# Varying a nanobody against a Protofrankia PEP-utilizing enzyme

The target is a PEP-utilizing enzyme from Protofrankia, possibly just one domain of it.

Target sequence: MTIPGEWKGSPQPSLVTAADPATDPSGERVISGIGVSSGVVEGVARVVTDPAFADVEPDEILVAPTTDPSWSSIMFISAGLVVDIGGALSHAAVVARELGIPCVVNTRTGTRVVRTGDRVRVDGTAGTVEILSSAHGDAEGSDAEEAEIEGAAATR

Starting nanobody, numbered sequentially along the chain: QVKLQESGGGLVQPGGSLRLSCASSVPISSFLAMGWYRQAPGKQRELVAGILLSGRTVYADSVKGRFTISRDDAKNTVFLQMNSLTTEDTAVYYCNARALEEGRIYQYWGQGTQVTVSS

This is the structural model for those sequences.
């Protein structure tokens, strides 16, 4: 059972610098797009490319290439939405506003940069998505180095 | 503050019908969305049906054509009409509401009502 919770939607119009590149500056992953439903949420990302085969859990952050009505039930349970393609009048934008969830569209690379299990911060006011931590091993591809990140260690 | 109370659950035979109600302590017109979720033993909670303030409804594929969500703003109540029930519909059903209050989104949950479909 999911516990009722407070969703932090504290929009700050003058928050965060605009126009950060979507590329990988110094190992932190900040992806830019168009903020189309205001608010800020943090959560576990779920990257979905085909809604028919999605295994989305409630209150995850949905990361998708696009949306249409076949995505509506997955969007309904999502705490935030990140979409590669779309504008202010897209299906994703309209439904996200109706649901009151933060939404960033037109990220172009969200489904490629974000991986399922990553913890992300979606700022639908500023139009940014920040990868806070990776669940797929920040390790260097080998199984030999895990469980050593202490403090704010940067990973690729 | 916001309280949601489900009712209408119970035991029913396969093929039968039930109507669940979710009464709210505040006007439901103040919510952006309301919905019904269910959780069967050993399973994760899943969306059954939702209704947005705009009137848009959504349904899980497993209940489309059998269940209907509706709202009565005058009674501050959301309903789930469940027809053609099968044993796979056995679960605790929870009401959920999503509210926007001073720039923040809050979710509220009811306590749940048991639905058991059994011959």
């Amino acid at each position: 059972m999911t516990i009722p919770g407070e969703w932090k939607g504290s929009p700050q119009p003058s928050l965060v610098t605009a126009a950060d590149p979507a590329t990988d500056p110094s190992g932190e992953r900040v992806i830019s797009g168009i903020g189309v439903s205001s608010g800020v949420v943090e959560g576990v990302a779920r990257v979905v490319t085909d809604p028919a085969f999605a295994d989305v859990e409630p209150d995850e952050i949905l990361v998708a290439p696009t949306t249409d009505p076949s995505w509506s039930s997955i969007m309904f349970i999502s705490a935030g939405l990140v979409v590669d393609i779309g504008g202010a009048l897209s299906h994703a934008a309209v439904v996200a506003r109706e649901l009151g969830i933060p939404c960033v569209v037109n990220t172009r690379t969200g489904t490629r940069v974000v991986r399922t299990g990553d913890r992300v911060r979606v700022d639908g006011t500023a139009g940014t998505v920040e990868i806070l931590s990776s669940a797929h091993g920040d390790a260097e591809g080998s199984d030999a180095e895990e469980a050593e990140i202490e403090g704010a260690a940067a990973t690729r | 503050q916001v309280k949601l109370q489900e009712s209408g659950g119970g035991l029913v035979q396969p093929g039968g019908s039930l109507r669940l109600s979710c009464a709210s302590s505040v006007p439901i017109s103040s919510f952006l969305a309301m919905g019904w979720y269910r959780q069967a033993p050993g399973k994760q909670r899943e969306l059954v049906a939702g209704i947005l303030l705009s009137g848009r409804t959504v349904y899980a594929d497993s209940v489309k054509g059998r269940f209907t969500i509706s709202r009565d703003d005058a009674k501050n109540t959301v309903f789930l009409q469940m027809n053609s029930l099968t044993t796979e519909d056995t679960a605790v059903y929870y009401c959920n509401a999503r509210a926007l209050e001073e720039g923040r989104i809050y979710q509220y949950w009811g306590q749940g009502t048991q639905v058991t479909v059994s011959s």

All structures and binding changes here are a computational model's predictions, not measurements.

## L52N

Versus the starting design, our first reference, L52N is predicted to bind far worse. The binder's L52, in CDR2, rests against target residues F76, E98 and L99, all in helices. With asparagine there, the model cannot place the nanobody with confidence. A polar amide probably suits this largely greasy patch poorly.

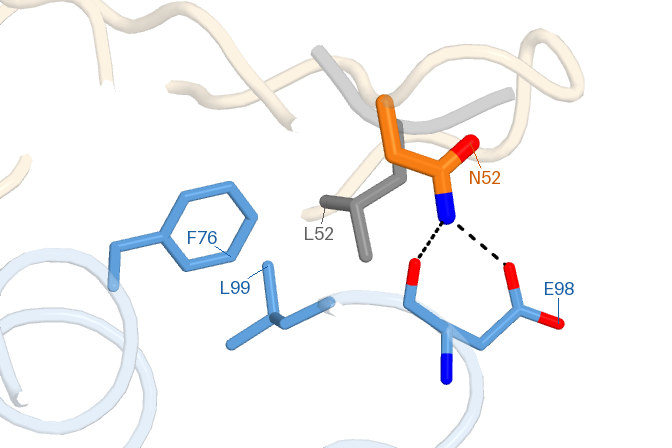
L52N near target F76, E98 and L99, with the old side chain in gray, the new one in orange and target residues in blue. Here and below, any dashes link polar atoms that lie close in one sampled model; the text follows the consensus of the predictions, so the two can differ.

## L52F

In this model, L52F appears to leave the binder better at binding the target. The pose shifts, but phenylalanine keeps leucine's partners, target F76, E98 and L99. Its larger, flat ring plausibly covers that surface more fully while staying nonpolar. This variant becomes the reference.

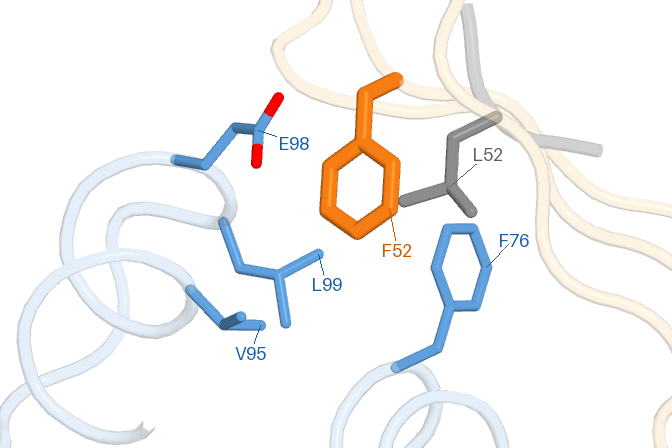
L52F with target F76, V95, E98 and L99.

## I51Y/F52L

In our computational screen, I51Y/F52L is predicted to weaken binding. Binder position 51, also in CDR2, only grazes target F76 with either side chain. Leucine at 52 holds on to F76 and L99 but loses E98, which the binder's S54 now touches in a shifted pose. This variant alone cannot apportion the loss between the changes, and neither is kept.

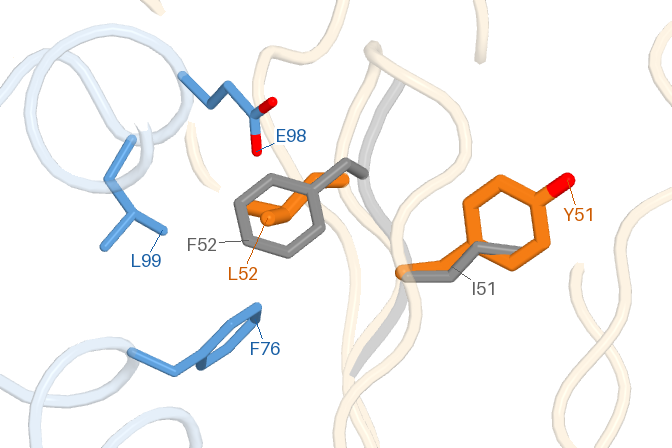
I51Y/F52L with target F76, E98 and L99, the old binder overlaid on the new pose.

## I51Y

I'd call I51Y on its own a heavy loser for predicted binding. Tyrosine still just brushes target F76. The pose moves, bringing binder F52 against target V95 and binder S54 against target E98, so the contacts do not explain the drop. Position 51 usually faces a nanobody's core, where a bulky ring might distort CDR2. We keep isoleucine.

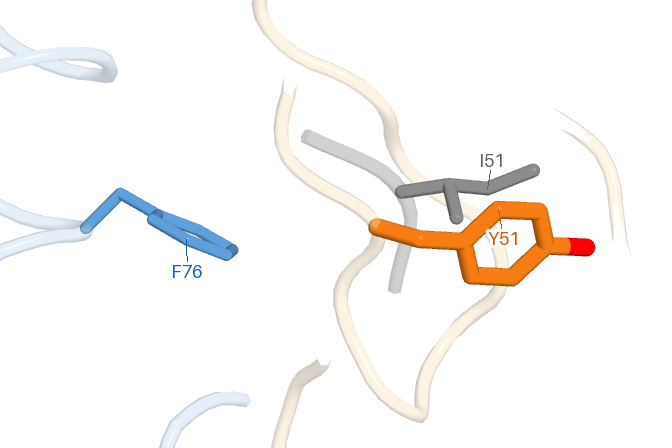
I51Y beside target F76.

## R98W

Versus the reference, R98W is predicted to bind much worse. The binder's R98, in CDR3, makes a hydrogen bond to the backbone of target F76, and the tryptophan variant has no reliable pose. Arginine offers hydrogen-bond donors at the end of a long, flexible arm, a reach that a rigid indole probably cannot copy. R98 stays.

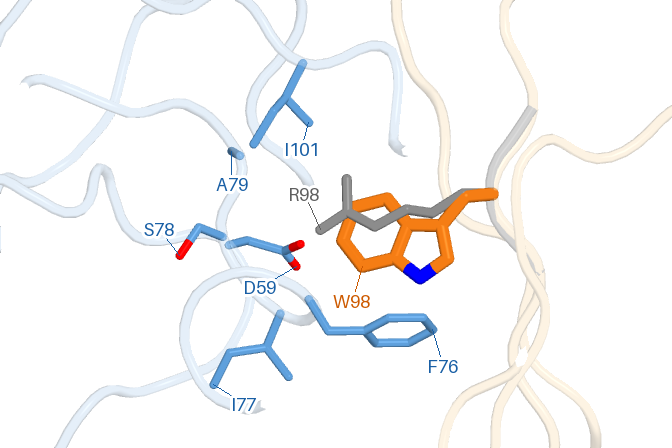
R98W overlaid on the earlier design's pose, with target D59, F76, I77, S78, A79 and I101.

## F52Y

In this model, F52Y appears to leave the binder far worse at binding the target. Phenylalanine lies against target F76, E98 and L99, and adding just a hydroxyl leaves the model unsure where the nanobody sits. That group may crowd the site or be buried without a partner. Together with the asparagine result, this suggests that position 52 needs a fully nonpolar side chain, so F52 remains.

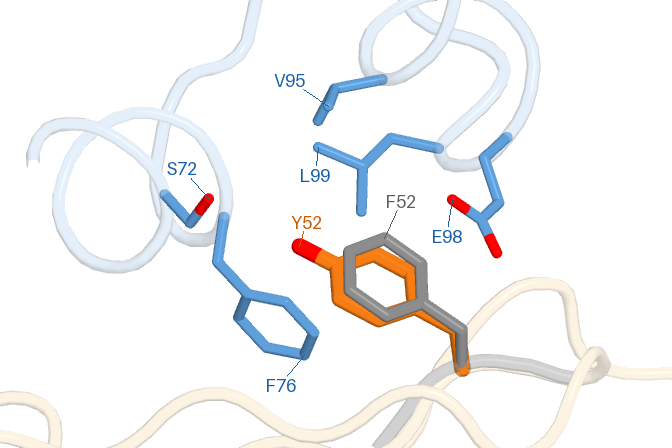
F52Y placed on the earlier design's pose, with target S72, F76, V95, E98 and L99.

## R98E/Q107E

In our computational screen, R98E/Q107E is predicted to weaken binding sharply. In the reference, binder R98 hydrogen-bonds to the backbone of target F76, and binder Q107, also in CDR3, to target D59. The variant yields no trustworthy pose. Glutamate's charged side chain cannot donate hydrogen bonds and would tend to repel D59. Either change could be responsible, and both are dropped.

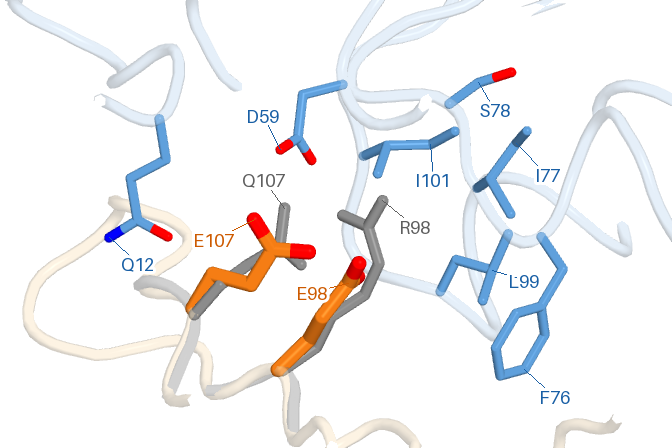
R98E/Q107E overlaid on the earlier design's pose, with target Q12, D59, F76, I77, S78, L99 and I101.

## L32R

I'd call L32R about neutral for predicted binding. The binder's L32, in CDR1, leans on target L99. Arginine preserves that contact and adds hydrogen bonds to the backbone of target R97 and E98. Elsewhere, binder R98 meets target I77 and binder Y106 meets target P11. The extra contacts bring no clear benefit, perhaps because exposed polar groups are equally content in water. The reference stands.

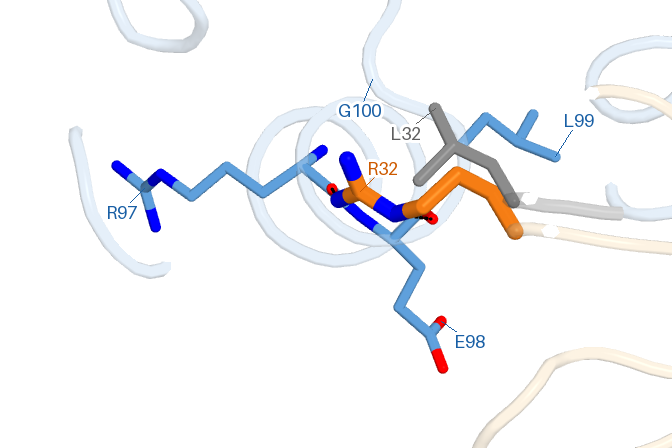
L32R with target R97, E98, L99 and G100.

## L32K

Versus the reference, L32K is predicted to bind about equally well. The pose shifts, and lysine gives up leucine's contact with target L99, only skimming R97 and E98. With leucine, arginine and lysine all faring alike, position 32 seems to contribute little. We carry on with leucine.

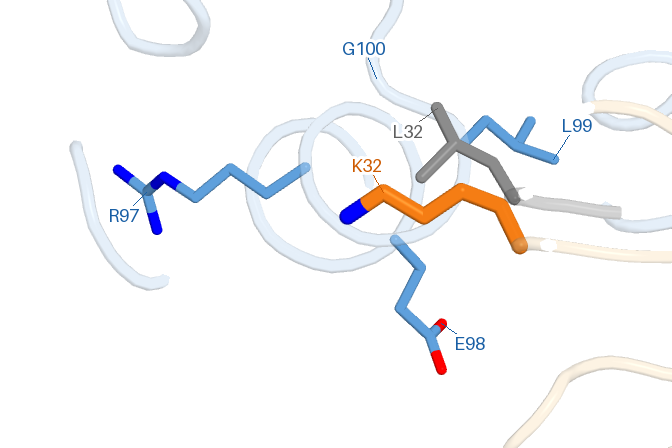
L32K with target R97, E98, L99 and G100.

## Y106V

In this model, Y106V appears to leave the binder better at binding the target. The binder's Y106, in CDR3, has only a glancing contact with target Q12, and valine has no lasting contact at all. Direct contacts therefore do not account for the gain. The pose does shift, so a smaller side chain may let the loop settle more comfortably. Y106V joins L52F in the reference.

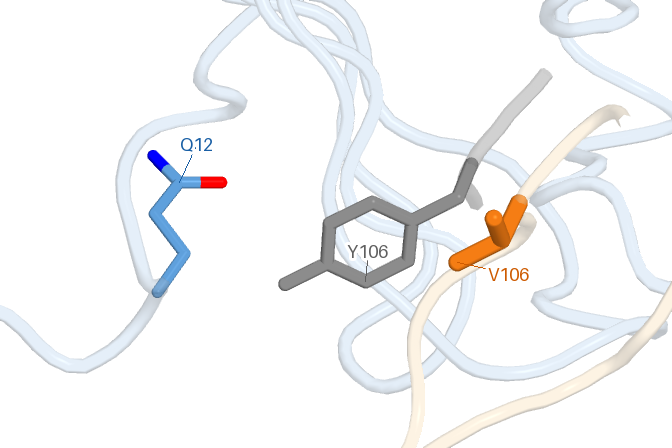
Y106V near target Q12.

## R104E/I105N

In our computational screen, R104E/I105N is predicted to strengthen binding greatly. Binder position 104, in CDR3, has no persistent target contact before or after. Next door, I105 simply rests on target G100, whereas N105 hydrogen-bonds to the backbone of target L99 and G100 and nestles against G100 and I101.

Other contacts appear too: binder L32 with target L99, binder L100 with target G100, and a hydrogen bond from binder R98 to the backbone of target S78. Glycine leaves a loop's backbone accessible, which should suit asparagine's short amide, although this variant cannot separate that effect from the charge reversal at 104. Both changes enter the reference.

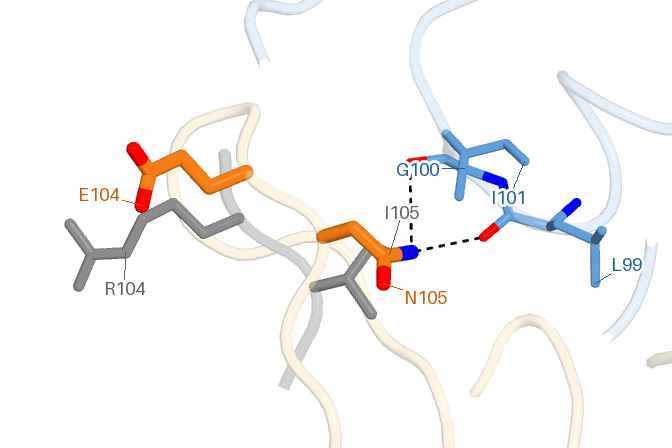
R104E/I105N with target L99, G100 and I101.

## Y59A

I'd call Y59A roughly neutral for predicted binding. The binder's Y59, at the end of CDR2, hardly reaches target S73. With alanine, the binder's backbone there hydrogen-bonds to S73, while binder L32 loses touch with target L99. The ring seems dispensable, but removing it brings no clear gain, so the reference is unchanged.

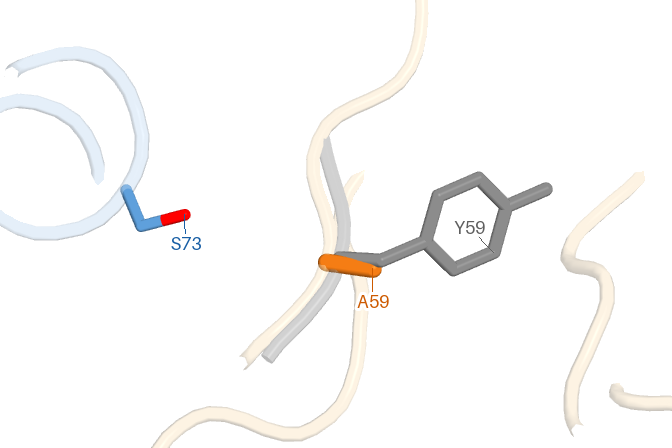
Y59A beside target S73.

## G50I/N105F

Versus the reference, G50I/N105F is predicted to bind far worse. Binder G50, in CDR2, lies just within reach of target F76, while N105 hydrogen-bonds to the backbone of target L99 and G100. The model finds no convincing placement for the variant. Isoleucine may take up room that F76 needs, and phenylalanine's side chain cannot make asparagine's bonds. Either could explain the loss, and neither is kept.

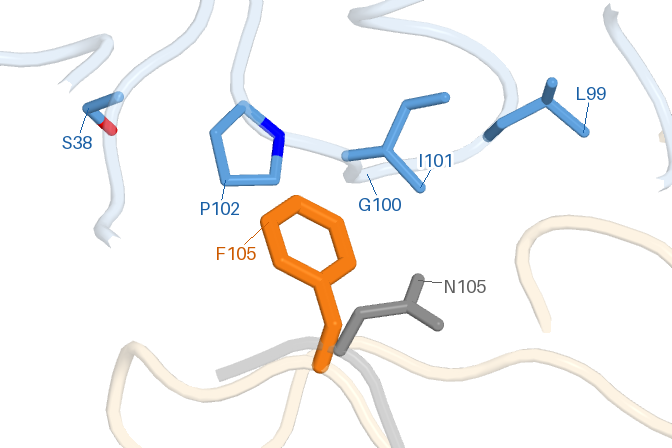
N105F set on the earlier design's pose, with target S38, L99, G100, I101 and P102.

## N105V

In this model, N105V appears to leave the binder much worse at binding the target. Valine still touches target G100, but the hydrogen bonds to the L99 and G100 backbone disappear, as does the contact with I101. Binder L100 also comes away from target G100. Valine is close to asparagine in size, so this single change suggests that the polar amide is what matters here. N105 stays.

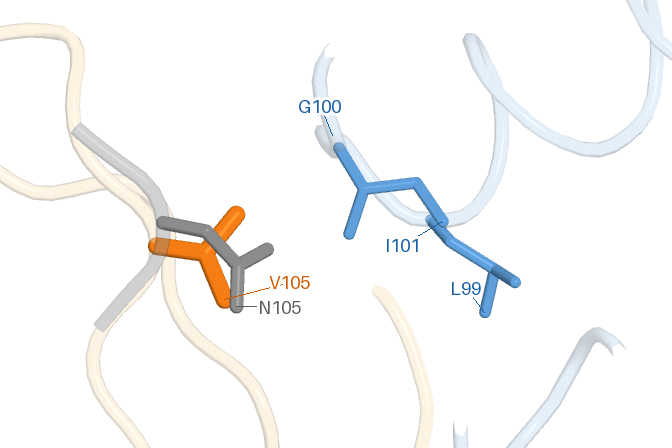
N105V with target L99, G100 and I101.

## R56K/L100M

In our computational screen, R56K/L100M is predicted to leave binding essentially unchanged. Lysine at binder position 56, in CDR2, keeps arginine's salt bridge with target E98. Methionine at binder position 100, in CDR3, sits on target G100 as leucine does. Binder F52 also picks up target V95. Both changes conserve the chemistry, which probably explains the tie, and the reference holds.

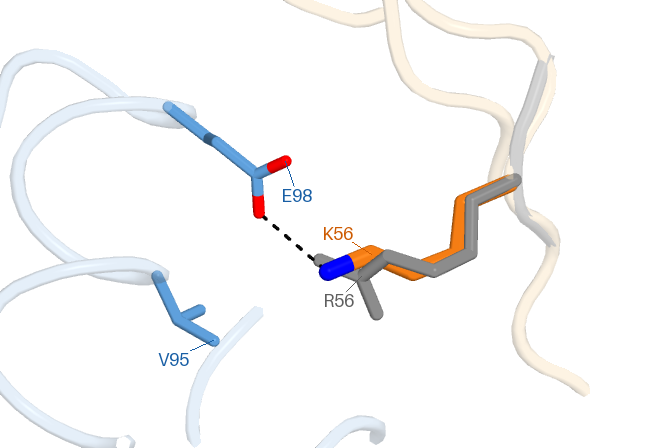
R56K with target V95 and E98, the old binder overlaid on the new pose.

## L100M

I'd call L100M alone about neutral for predicted binding as well. Methionine again takes over leucine's contact with target G100, while binder L32 slips off target L99. Either nonpolar side chain seems adequate here, and the similar outcome with and without R56K suggests that lysine is an even trade at 56. We retain leucine.

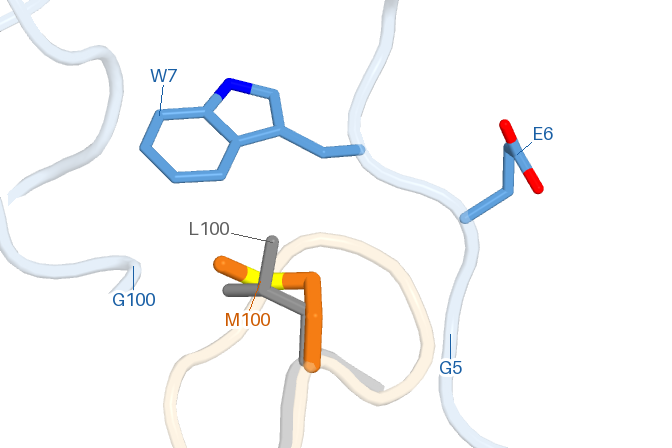
L100M with target G5, E6, W7 and G100, the old binder overlaid on the new pose.

## F52L

Versus the reference, F52L is predicted to bind far worse. Restoring the original leucine preserves the contacts with target F76, E98 and L99. Binder R45 gains a contact with target P58, and binder L32 loses target L99. The partners of position 52 are unchanged, so the likely difference is how fully the side chain covers them. This agrees with the earlier L52F result, and phenylalanine stays.

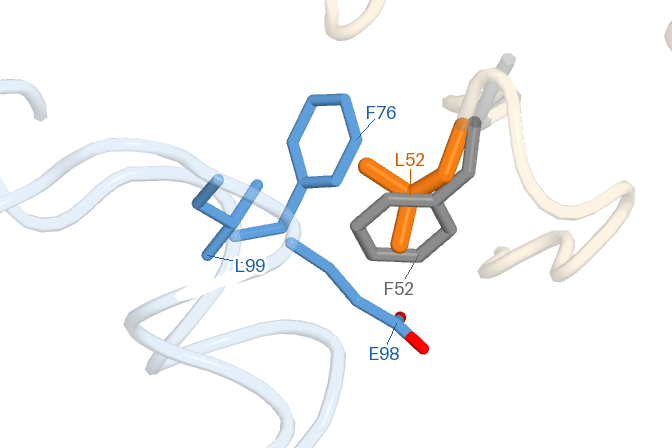
F52L with target F76, E98 and L99, the old binder overlaid on the new pose.

## The resulting design

The best design overall carries L52F/R104E/I105N/Y106V. It is predicted to bind far better than the starting nanobody, and the model is confident in its interface.

Final sequence: QVKLQESGGGLVQPGGSLRLSCASSVPISSFLAMGWYRQAPGKQRELVAGIFLSGRTVYADSVKGRFTISRDDAKNTVFLQMNSLTTEDTAVYYCNARALEEGENVQYWGQGTQVTVSS

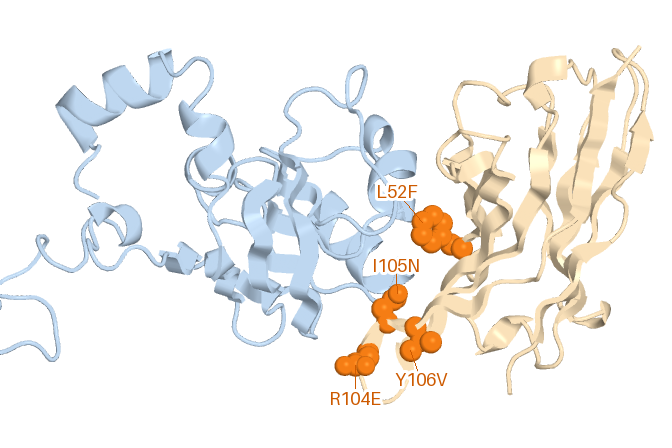
The whole final complex, with the target in pale blue, the binder in pale orange and side chains that differ from the start as orange spheres.

## What this target wants from a binder

The predictions favor nonpolar cover for the target's helical surface around F76, I77 and L99. At binder position 52, phenylalanine does best, leucine falls short, and polar asparagine and tyrosine fare very badly. Binder A33, L47 and V58 also surround target F76, and Y37 lies against I77, though none of these is varied here.

Beside that patch, the predictions favor hydrogen bonds to the target's backbone. Binder position 105 is best served by asparagine, which reaches target L99 and G100, and binder position 98 by arginine, which reaches target F76 and S78. The target's acidic residues have complementary partners: E98 pairs with arginine or lysine at binder position 56, and D59 with binder R45 and Q107.

Valine is favored over tyrosine at binder position 106, despite making no steady contact. E104 is carried along, but its own contribution is unknown. Binder positions 32, 59 and 100 tolerate the changes tried.

The model argues against tyrosine at 51, tryptophan at 98 and valine at 105, and against the pairs R98E/Q107E and G50I/N105F. Extra contacts alone are a poor guide to predicted binding: the model favors a well-fitted nonpolar ring at 52 and precisely placed polar groups in CDR3.